The target is a toxin of the RelE/ParE family, from a type II toxin-antitoxin system of Oxalobacteraceae. The site lies mostly near its N terminus, where a strand runs through a short loop into an acidic helix.

Target sequence: MARQIIWSDSATEDIEAIADRIAQDSQSNASRVVKKILAVADDLDRFPHLGAVVPEANDANLRQRIVFHYRLIYRIELDTINILAVIHARRRLRNR

The binder is an antibody Fv with a heavy chain (HC) and a light chain (LC).

Starting sequences: VH: QVELVQSGAEVKKPGESLKISCKGSGYIFTLRLIGWVRQAPGKGLEWMGIIYPRDSNKRYSPSFQGQVTISADKSISTAYLQWSSLKASDTAMYYCARLYRRNGNFFLQYWGQGTLVTVSS VL: DIALTQPASVSGSPGQSITISCTGTSSDVEYIDRISWYQQHPGKAPKLMIYEASKRASGVSNRFSGSKSGNTASLTISGLQAEDEADYYCSSFDDSSYAIVFGGGTKLTVL

Folding the sequences together gives this model.
């Protein structure tokens, strides 16, 4: 049974802030970036272990995918995949 | 500025079908839960159910399971509430709301303006 | 399953403080931490006032405060004003049914 992909409010706020920032320069590029991040997240239920383990965490179920300059950070759980953050690749994951 | 704009008031007869809409703007529609709330005239708020537009996963209150259909069209950022055959008892105000989830808490952060449905012979 | 009980009505005079209670039926009190409060004027959509028992929603006057004790959440309105006359609903999320639960509502009358 495929896992349900759930976006945390924090991760949703992250991608909305990214979109707003990019839209200041280009609305079409903001849409393209959001669409790609959402598409990568949509594929996680099929192959959840394709993402690398988050290097600053001690948890094999905390994974990431790189999309443009962003880390899409998620946790694999029994029945769900929880999207936890979308942060710039230069940033560390912090307690949220 | 988050907005939920609902379709206009409806006057219907028993047995007719109806689909009312709730269009979200000012946020990424597919990533936020949308719920539906009924309020019969002079009565309190009743929870009907919820949809996650990204995958159309939905959950109905037991009182409304099989009575209505909740759906969404993410291409136009719109959620729907639909009856195949209206009854006089469906006369009520119907609200959509965008839920905010935090630490296992769900609350109705933004509300649509409501759609009054009147079903009378 | 949780159920939330509110008094049917409360009243107060301008300038007074009033409290509306919201009492749950379950011995598990975690749902009280999740209580939200909504204000509804006649003919209008509800408006979120308080979430997570005690946090004010954006733009809500500091005359509105929320608190909890045991299985009861409370909404307190200080410096009561005519425009506070409305229906007030408490609400929480029931994990077991994956559903929102509303209290029956309280009509606040400003005398």

Numbering is sequential along each chain and follows no antibody scheme. The structures, and the effect of each substitution on binding, are computed rather than measured. Each step modifies, and is compared with, the best design so far, called the baseline.

## Step 1: HC 52 and 101

Changing HC Tyr52 to Met and HC Arg101 to Tyr is predicted to be strongly deleterious. The original residues only graze the target, HC Tyr52 at target Ile5 and Trp7, and HC Arg101 along target Ile6 to Asp9. The variant cannot be placed reliably on the target, and these faint contacts do not explain why.

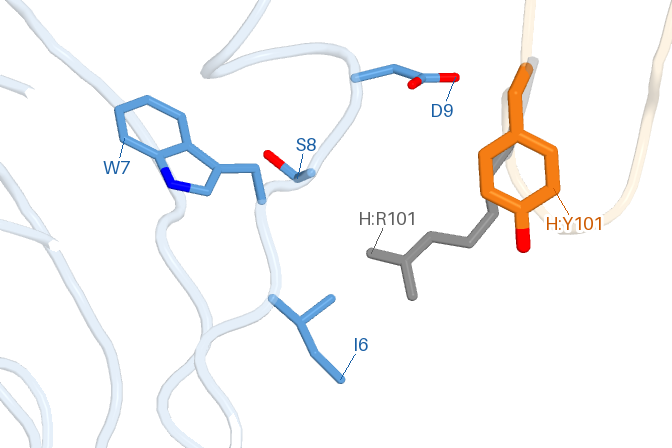
HC Arg101 to Tyr beside target Ile6 to Asp9, with the old side chain gray, the new one orange and target residues blue. Here and below, any dashes link polar atoms that lie close in one sampled model; the text follows the consensus of the predictions, so the two can differ.

## Step 2: HC 54 and 101

HC Arg54 to Glu, paired with HC Arg101 to Tyr, has a severely deleterious predicted effect. HC Arg54 rests against target Ile5, hydrogen-bonds to its backbone and forms a salt bridge with target Asp42. No dependable complex emerges. Glutamate could repel that aspartate, although its effect is not isolated.

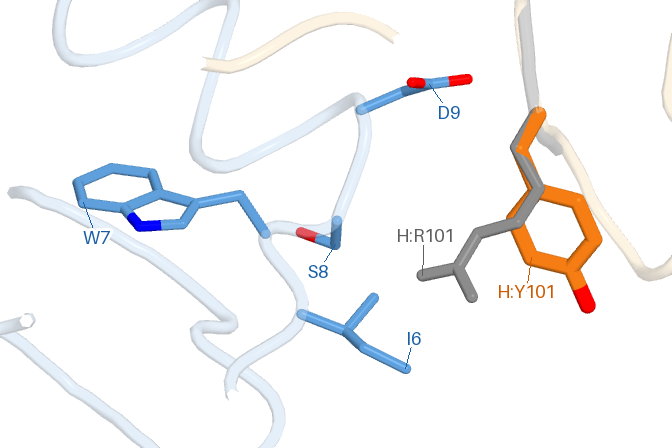
HC Arg101 to Tyr near target Ile6 to Asp9, with the variant overlaid on the baseline pose.

## Step 3: HC 101

Alone, HC Arg101 to Asn is predicted to be highly deleterious. The binding mode becomes uncertain, a larger consequence than the arginine's marginal contact with target Ile6 to Asp9 would suggest.

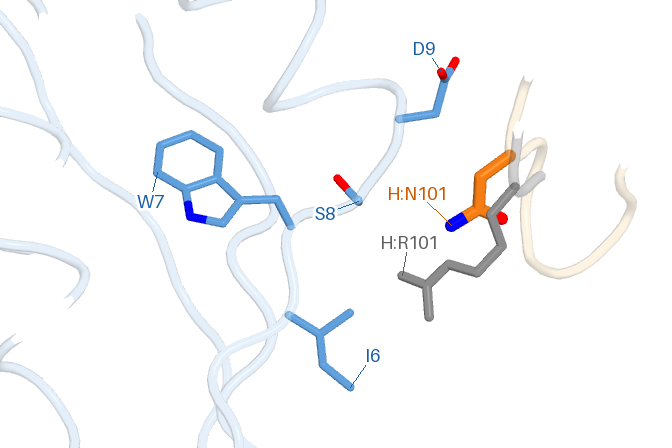
HC Arg101 to Asn alongside target Ile6, Trp7, Ser8 and Asp9.

## Step 4: HC 54 and 101

For HC Arg54 to Tyr with HC Arg101 to Asn, the prediction is strongly deleterious. The variant has no well-defined placement. Tyrosine cannot form a salt bridge with target Asp42, but the asparagine alone already causes a large loss on this baseline.

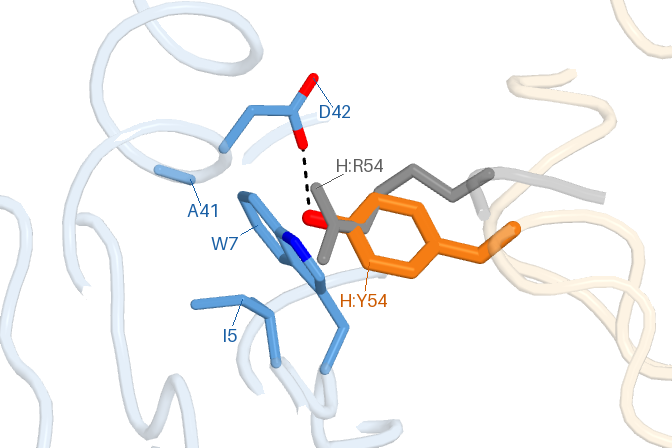
HC Arg54 to Tyr among target Ile5, Trp7, Ala41 and Asp42.

## Step 5: HC 33 and 54

Together, HC Leu33 to Phe and HC Arg54 to Lys are predicted to be strongly beneficial, and both enter the baseline. Leucine has no consistent target contact, whereas the larger phenylalanine reaches target Ile6, against which HC Tyr52 now also packs. Lysine preserves the salt bridge to target Asp42 but gives up the hydrogen bond to the target Ile5 backbone.

Elsewhere, HC Ile28 loses contact with target Val34, and HC Tyr100 its hydrogen bond to target Glu13. Aromatic packing around target Ile6 plausibly outweighs these losses, though neither substitution is tested alone.

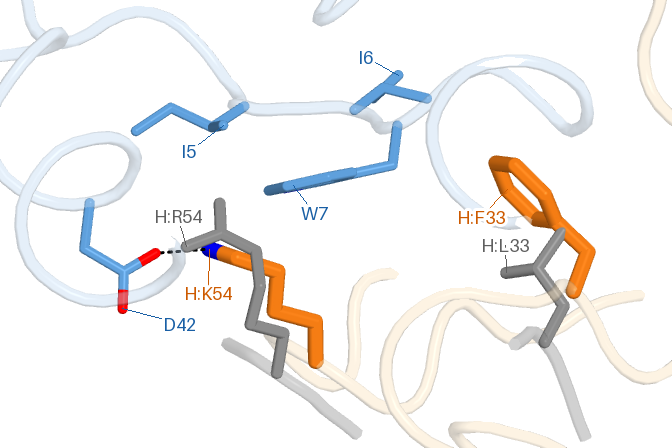
HC Leu33 to Phe and HC Arg54 to Lys with target Ile5, Ile6, Trp7 and Asp42.

## Step 6: HC 32 and 101

Combining HC Arg32 to Asn with HC Arg101 to Gln is computed to be severely deleterious. In the baseline, HC Arg32 forms salt bridges with target Asp9 and Glu16 and lies against target Thr12. HC Arg101 now contacts target Ile6 and hydrogen-bonds to target Asn82 and, through its backbone, target Asp9. Removing positive charge beside the acidic helix may be why no reliable complex results.

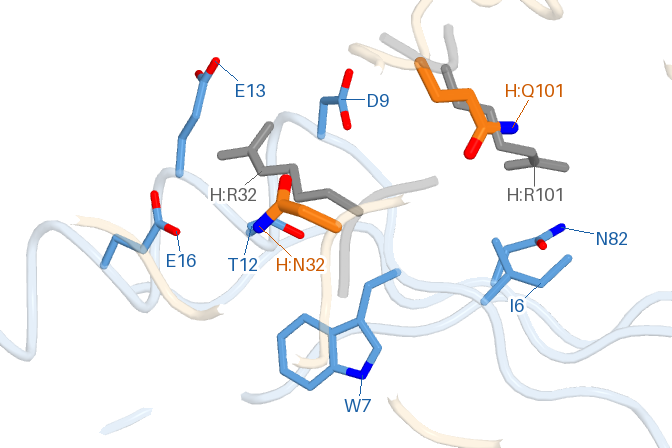
HC Arg32 to Asn and HC Arg101 to Gln with target residues including Ile6, Asp9, Glu16 and Asn82.

## Step 7: HC 28 and 52

HC Ile28 to Leu and HC Tyr52 to Phe are jointly predicted to be highly deleterious. HC Ile28 sits against target Ile15 and Glu16, while HC Tyr52 hydrogen-bonds to the target Trp7 backbone. Leucine branches differently and phenylalanine lacks the hydroxyl. Either could matter, but the variant's placement is too uncertain to tell.

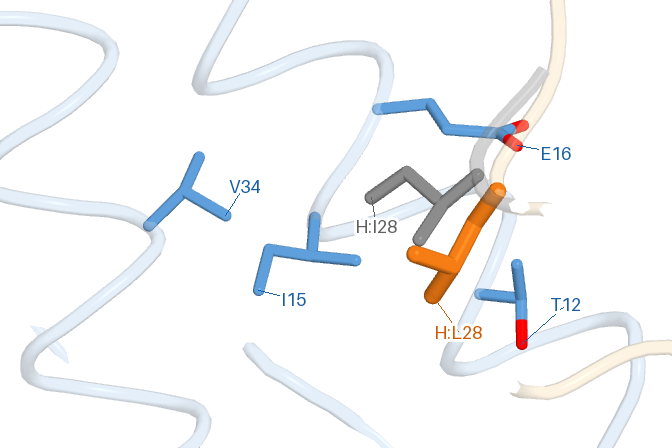
HC Ile28 to Leu near target Thr12, Ile15, Glu16 and Val34, with the variant overlaid on the baseline pose.

## Step 8: HC 99 and 100

The pair HC Leu99 to Arg and HC Tyr100 to Ser is predicted to be beneficial and is carried forward. HC position 99 only brushes target Asp9 before and after, and the serine makes less contact with that residue than the tyrosine. The contacts do not account for the gain, although added positive charge near the acidic helix may contribute.

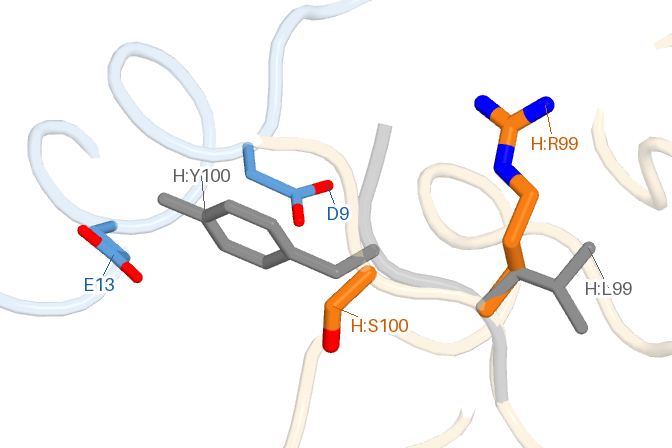
HC Leu99 to Arg and HC Tyr100 to Ser beside target Asp9 and Glu13.

## Step 9: HC 100

HC Ser100 to Lys has a deleterious predicted effect. Where serine skims target Asp9, lysine forms a salt bridge with target Glu13, but HC Lys54 loses the packing against target Ile5 that it has in the baseline. The new charge pair may come at the expense of fit along the strand.

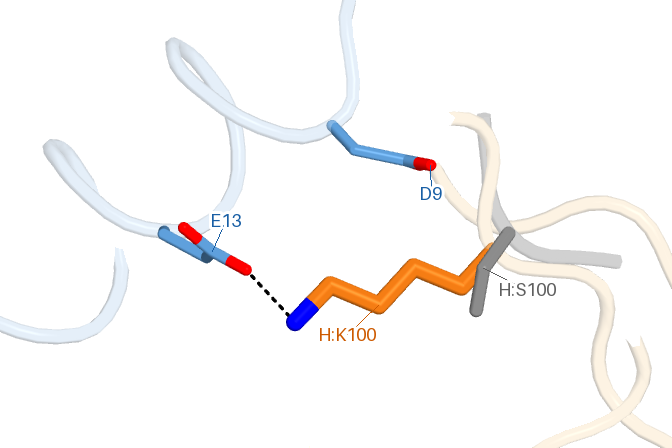
HC Ser100 to Lys with target Asp9 and Glu13.

## Step 10: HC 33 and 100

When HC Phe33 to Val accompanies HC Ser100 to Lys, the prediction is strongly deleterious. Neither new residue engages the target consistently. Target Ile6 loses its packing with HC Phe33 and Tyr52, and HC Asn57 no longer rests against target Gln4. The loss exceeds that from lysine alone, suggesting that valine is too small to support this patch.

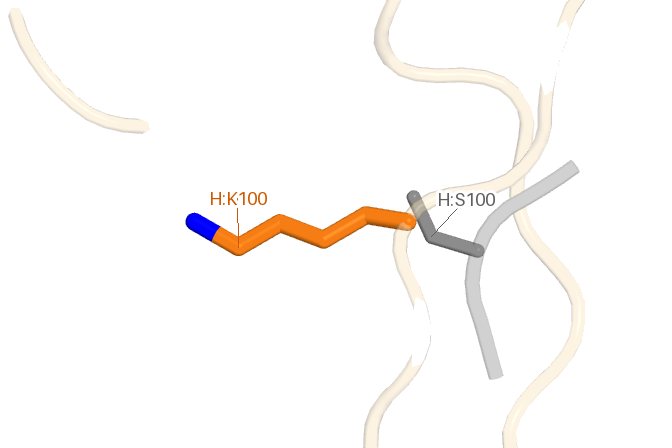
HC Ser100 to Lys, with the baseline binder overlaid on the new pose and no target residue near enough to draw.

## Step 11: HC 32 and 102

HC Arg32 to Asn plus HC Arg102 to Tyr is predicted to be severely deleterious. HC Arg32 pairs with target Asp9 and Glu16, and HC Arg102 with target Glu13. Neutral replacements cannot keep these salt bridges, which may explain the lack of a credible bound model.

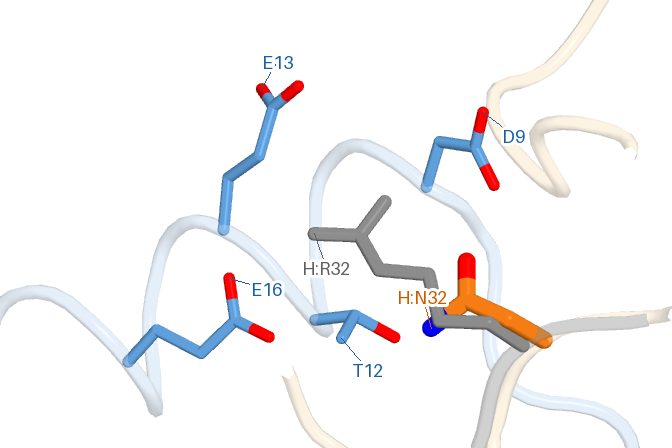
HC Arg32 to Asn near target Asp9, Thr12, Glu13 and Glu16, with the variant overlaid on the baseline pose.

## Step 12: HC 101

On the current baseline, HC Arg101 to Asn is predicted to be beneficial and is retained. Like the arginine, the asparagine hydrogen-bonds through its backbone to target Asp9. It adds main-chain pairing with that residue and a hydrogen bond to the target Trp7 backbone. Neighboring HC Arg102 gains packing and a salt bridge with target Asp9.

A short amide is well suited to meeting exposed backbone. Since the same substitution is highly deleterious in step 3, its value appears to depend on the substitutions retained in between.

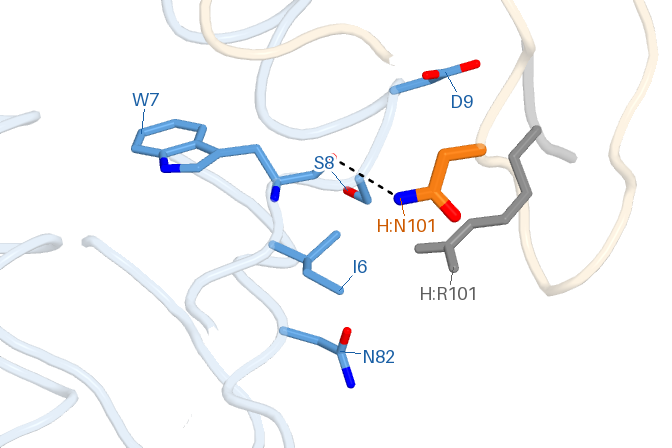
HC Arg101 to Asn with target Ile6 to Asp9 and Asn82.

## Step 13: HC 101

Changing HC Asn101 to Ile is computed to be strongly deleterious. Its backbone still bonds to target Asp9, but the main-chain pairing and the bond to target Trp7 disappear, as does the packing of HC Arg102 against target Asp9. The branched, nonpolar side chain cannot hydrogen-bond and may also distort the loop.

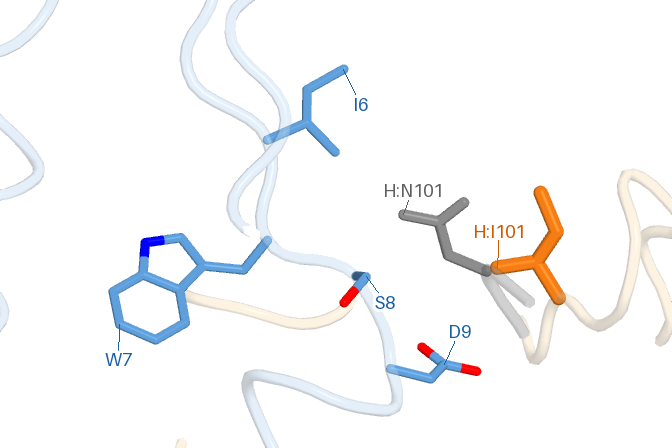
HC Asn101 to Ile beside target Ile6 to Asp9.

## Step 14: HC 32 and 55

With HC Arg32 to His and HC Asp55 to Pro, the predicted effect is highly deleterious. No trustworthy pose is obtained. Histidine, shorter and mostly neutral, is unlikely to sustain salt bridges with target Asp9 and Glu16. Proline cannot reproduce the aspartate's hydrogen bond to target Gln4 and may reshape CDR-H2.

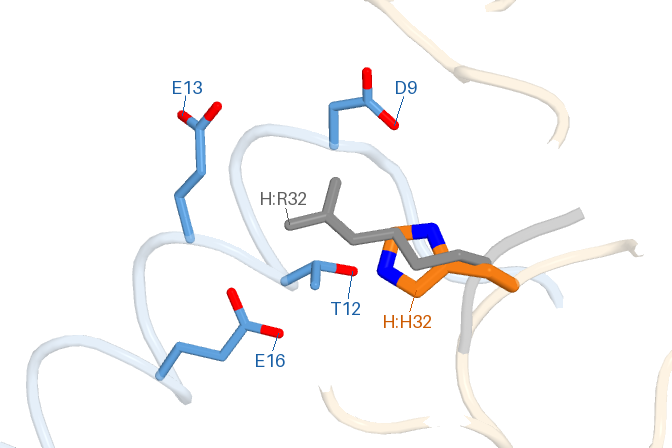
HC Arg32 to His with target Asp9, Thr12, Glu13 and Glu16.

## Step 15: HC 52 and 55

HC Tyr52 to Gln combined with HC Asp55 to Lys is predicted to be severely deleterious. Glutamine removes the ring that lies against target Ile6, and lysine reverses the charge beside target Gln4. Both could disturb recognition of the strand, but the variant's contacts cannot be assigned with confidence.

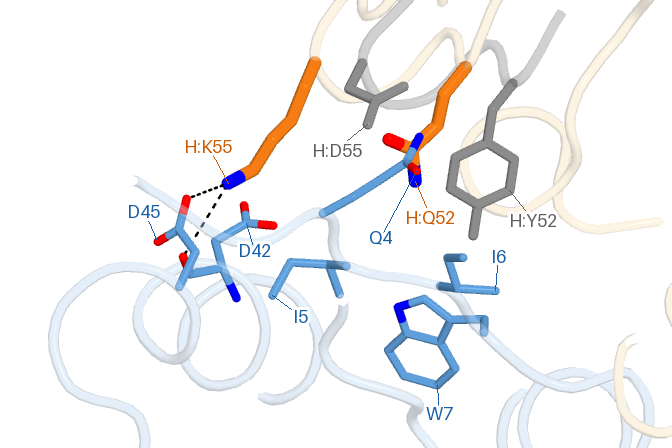
HC Tyr52 to Gln and HC Asp55 to Lys with target Gln4 to Trp7, Asp42 and Asp45.

## Step 16: HC 100 and 101

Pairing HC Ser100 to Lys with HC Asn101 to Ile gives a strongly deleterious prediction. Lysine again reaches target Glu13, but the asparagine's bonds to the target backbone are lost. HC Arg102 also disengages from target Asp9, and HC Lys54 from target Ile5. The added salt bridge apparently cannot compensate.

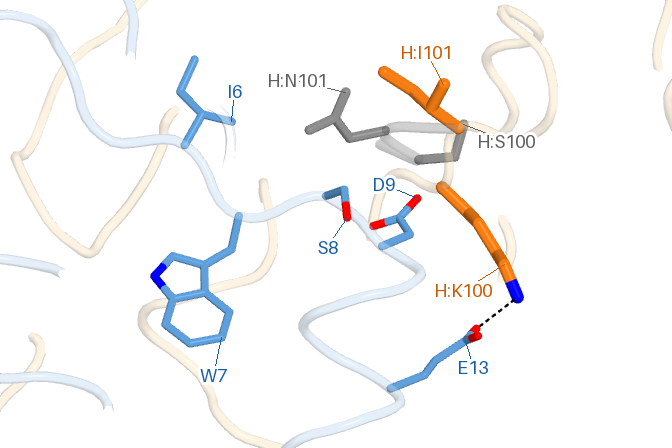
HC Ser100 to Lys and HC Asn101 to Ile with target Ile6 to Asp9 and Glu13.

## Final design and target preferences

The best design is that of step 12, which is predicted to bind far better than the start and has a confidently modelled interface. Its HC carries Leu33 to Phe, Arg54 to Lys, Leu99 to Arg, Tyr100 to Ser and Arg101 to Asn. The LC is unchanged.

Final sequences: VH: QVELVQSGAEVKKPGESLKISCKGSGYIFTLRFIGWVRQAPGKGLEWMGIIYPKDSNKRYSPSFQGQVTISADKSISTAYLQWSSLKASDTAMYYCARRSNRNGNFFLQYWGQGTLVTVSS VL: DIALTQPASVSGSPGQSITISCTGTSSDVEYIDRISWYQQHPGKAPKLMIYEASKRASGVSNRFSGSKSGNTASLTISGLQAEDEADYYCSSFDDSSYAIVFGGGTKLTVL

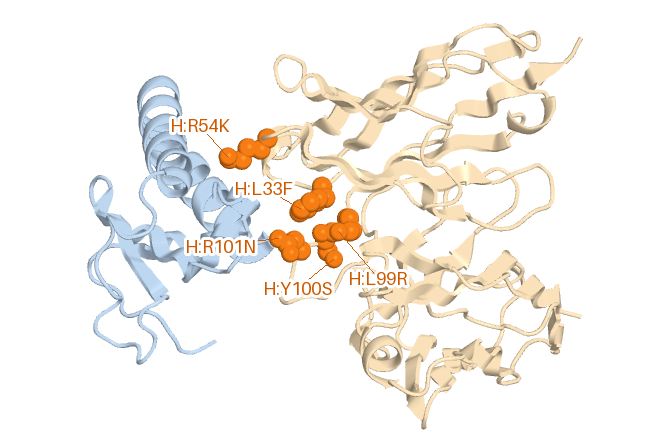
The final complex, with the target pale blue, the binder pale orange and side chains that differ from the start as orange spheres.

The predictions favor an HC interface that combines packing, backbone hydrogen bonds and complementary charge. Along the strand, aromatic HC Phe33 and Tyr52 cover target Ile6, HC Asp55 and Asn57 meet target Gln4, and positively charged HC Lys54 spans target Ile5 and Asp42. HC Tyr52 and Asn101 bond to exposed target backbone, though the asparagine is favored only in the later background. At the acidic helix, HC Arg32 and Arg102 pair with target Asp9, Glu13 and Glu16. Aliphatic side chains complete the site, HC Ile28 against target Glu16 and the untested HC Leu31 against target Trp7, Thr12 and Leu38.

The predictions disfavor isoleucine at HC 101, and lysine in place of the small serine at HC 100 despite its salt bridge. On the less direct evidence of paired substitutions, they also argue against shrinking HC Phe33, replacing HC Tyr52 or Asp55, and neutralizing the arginines that face the acidic helix.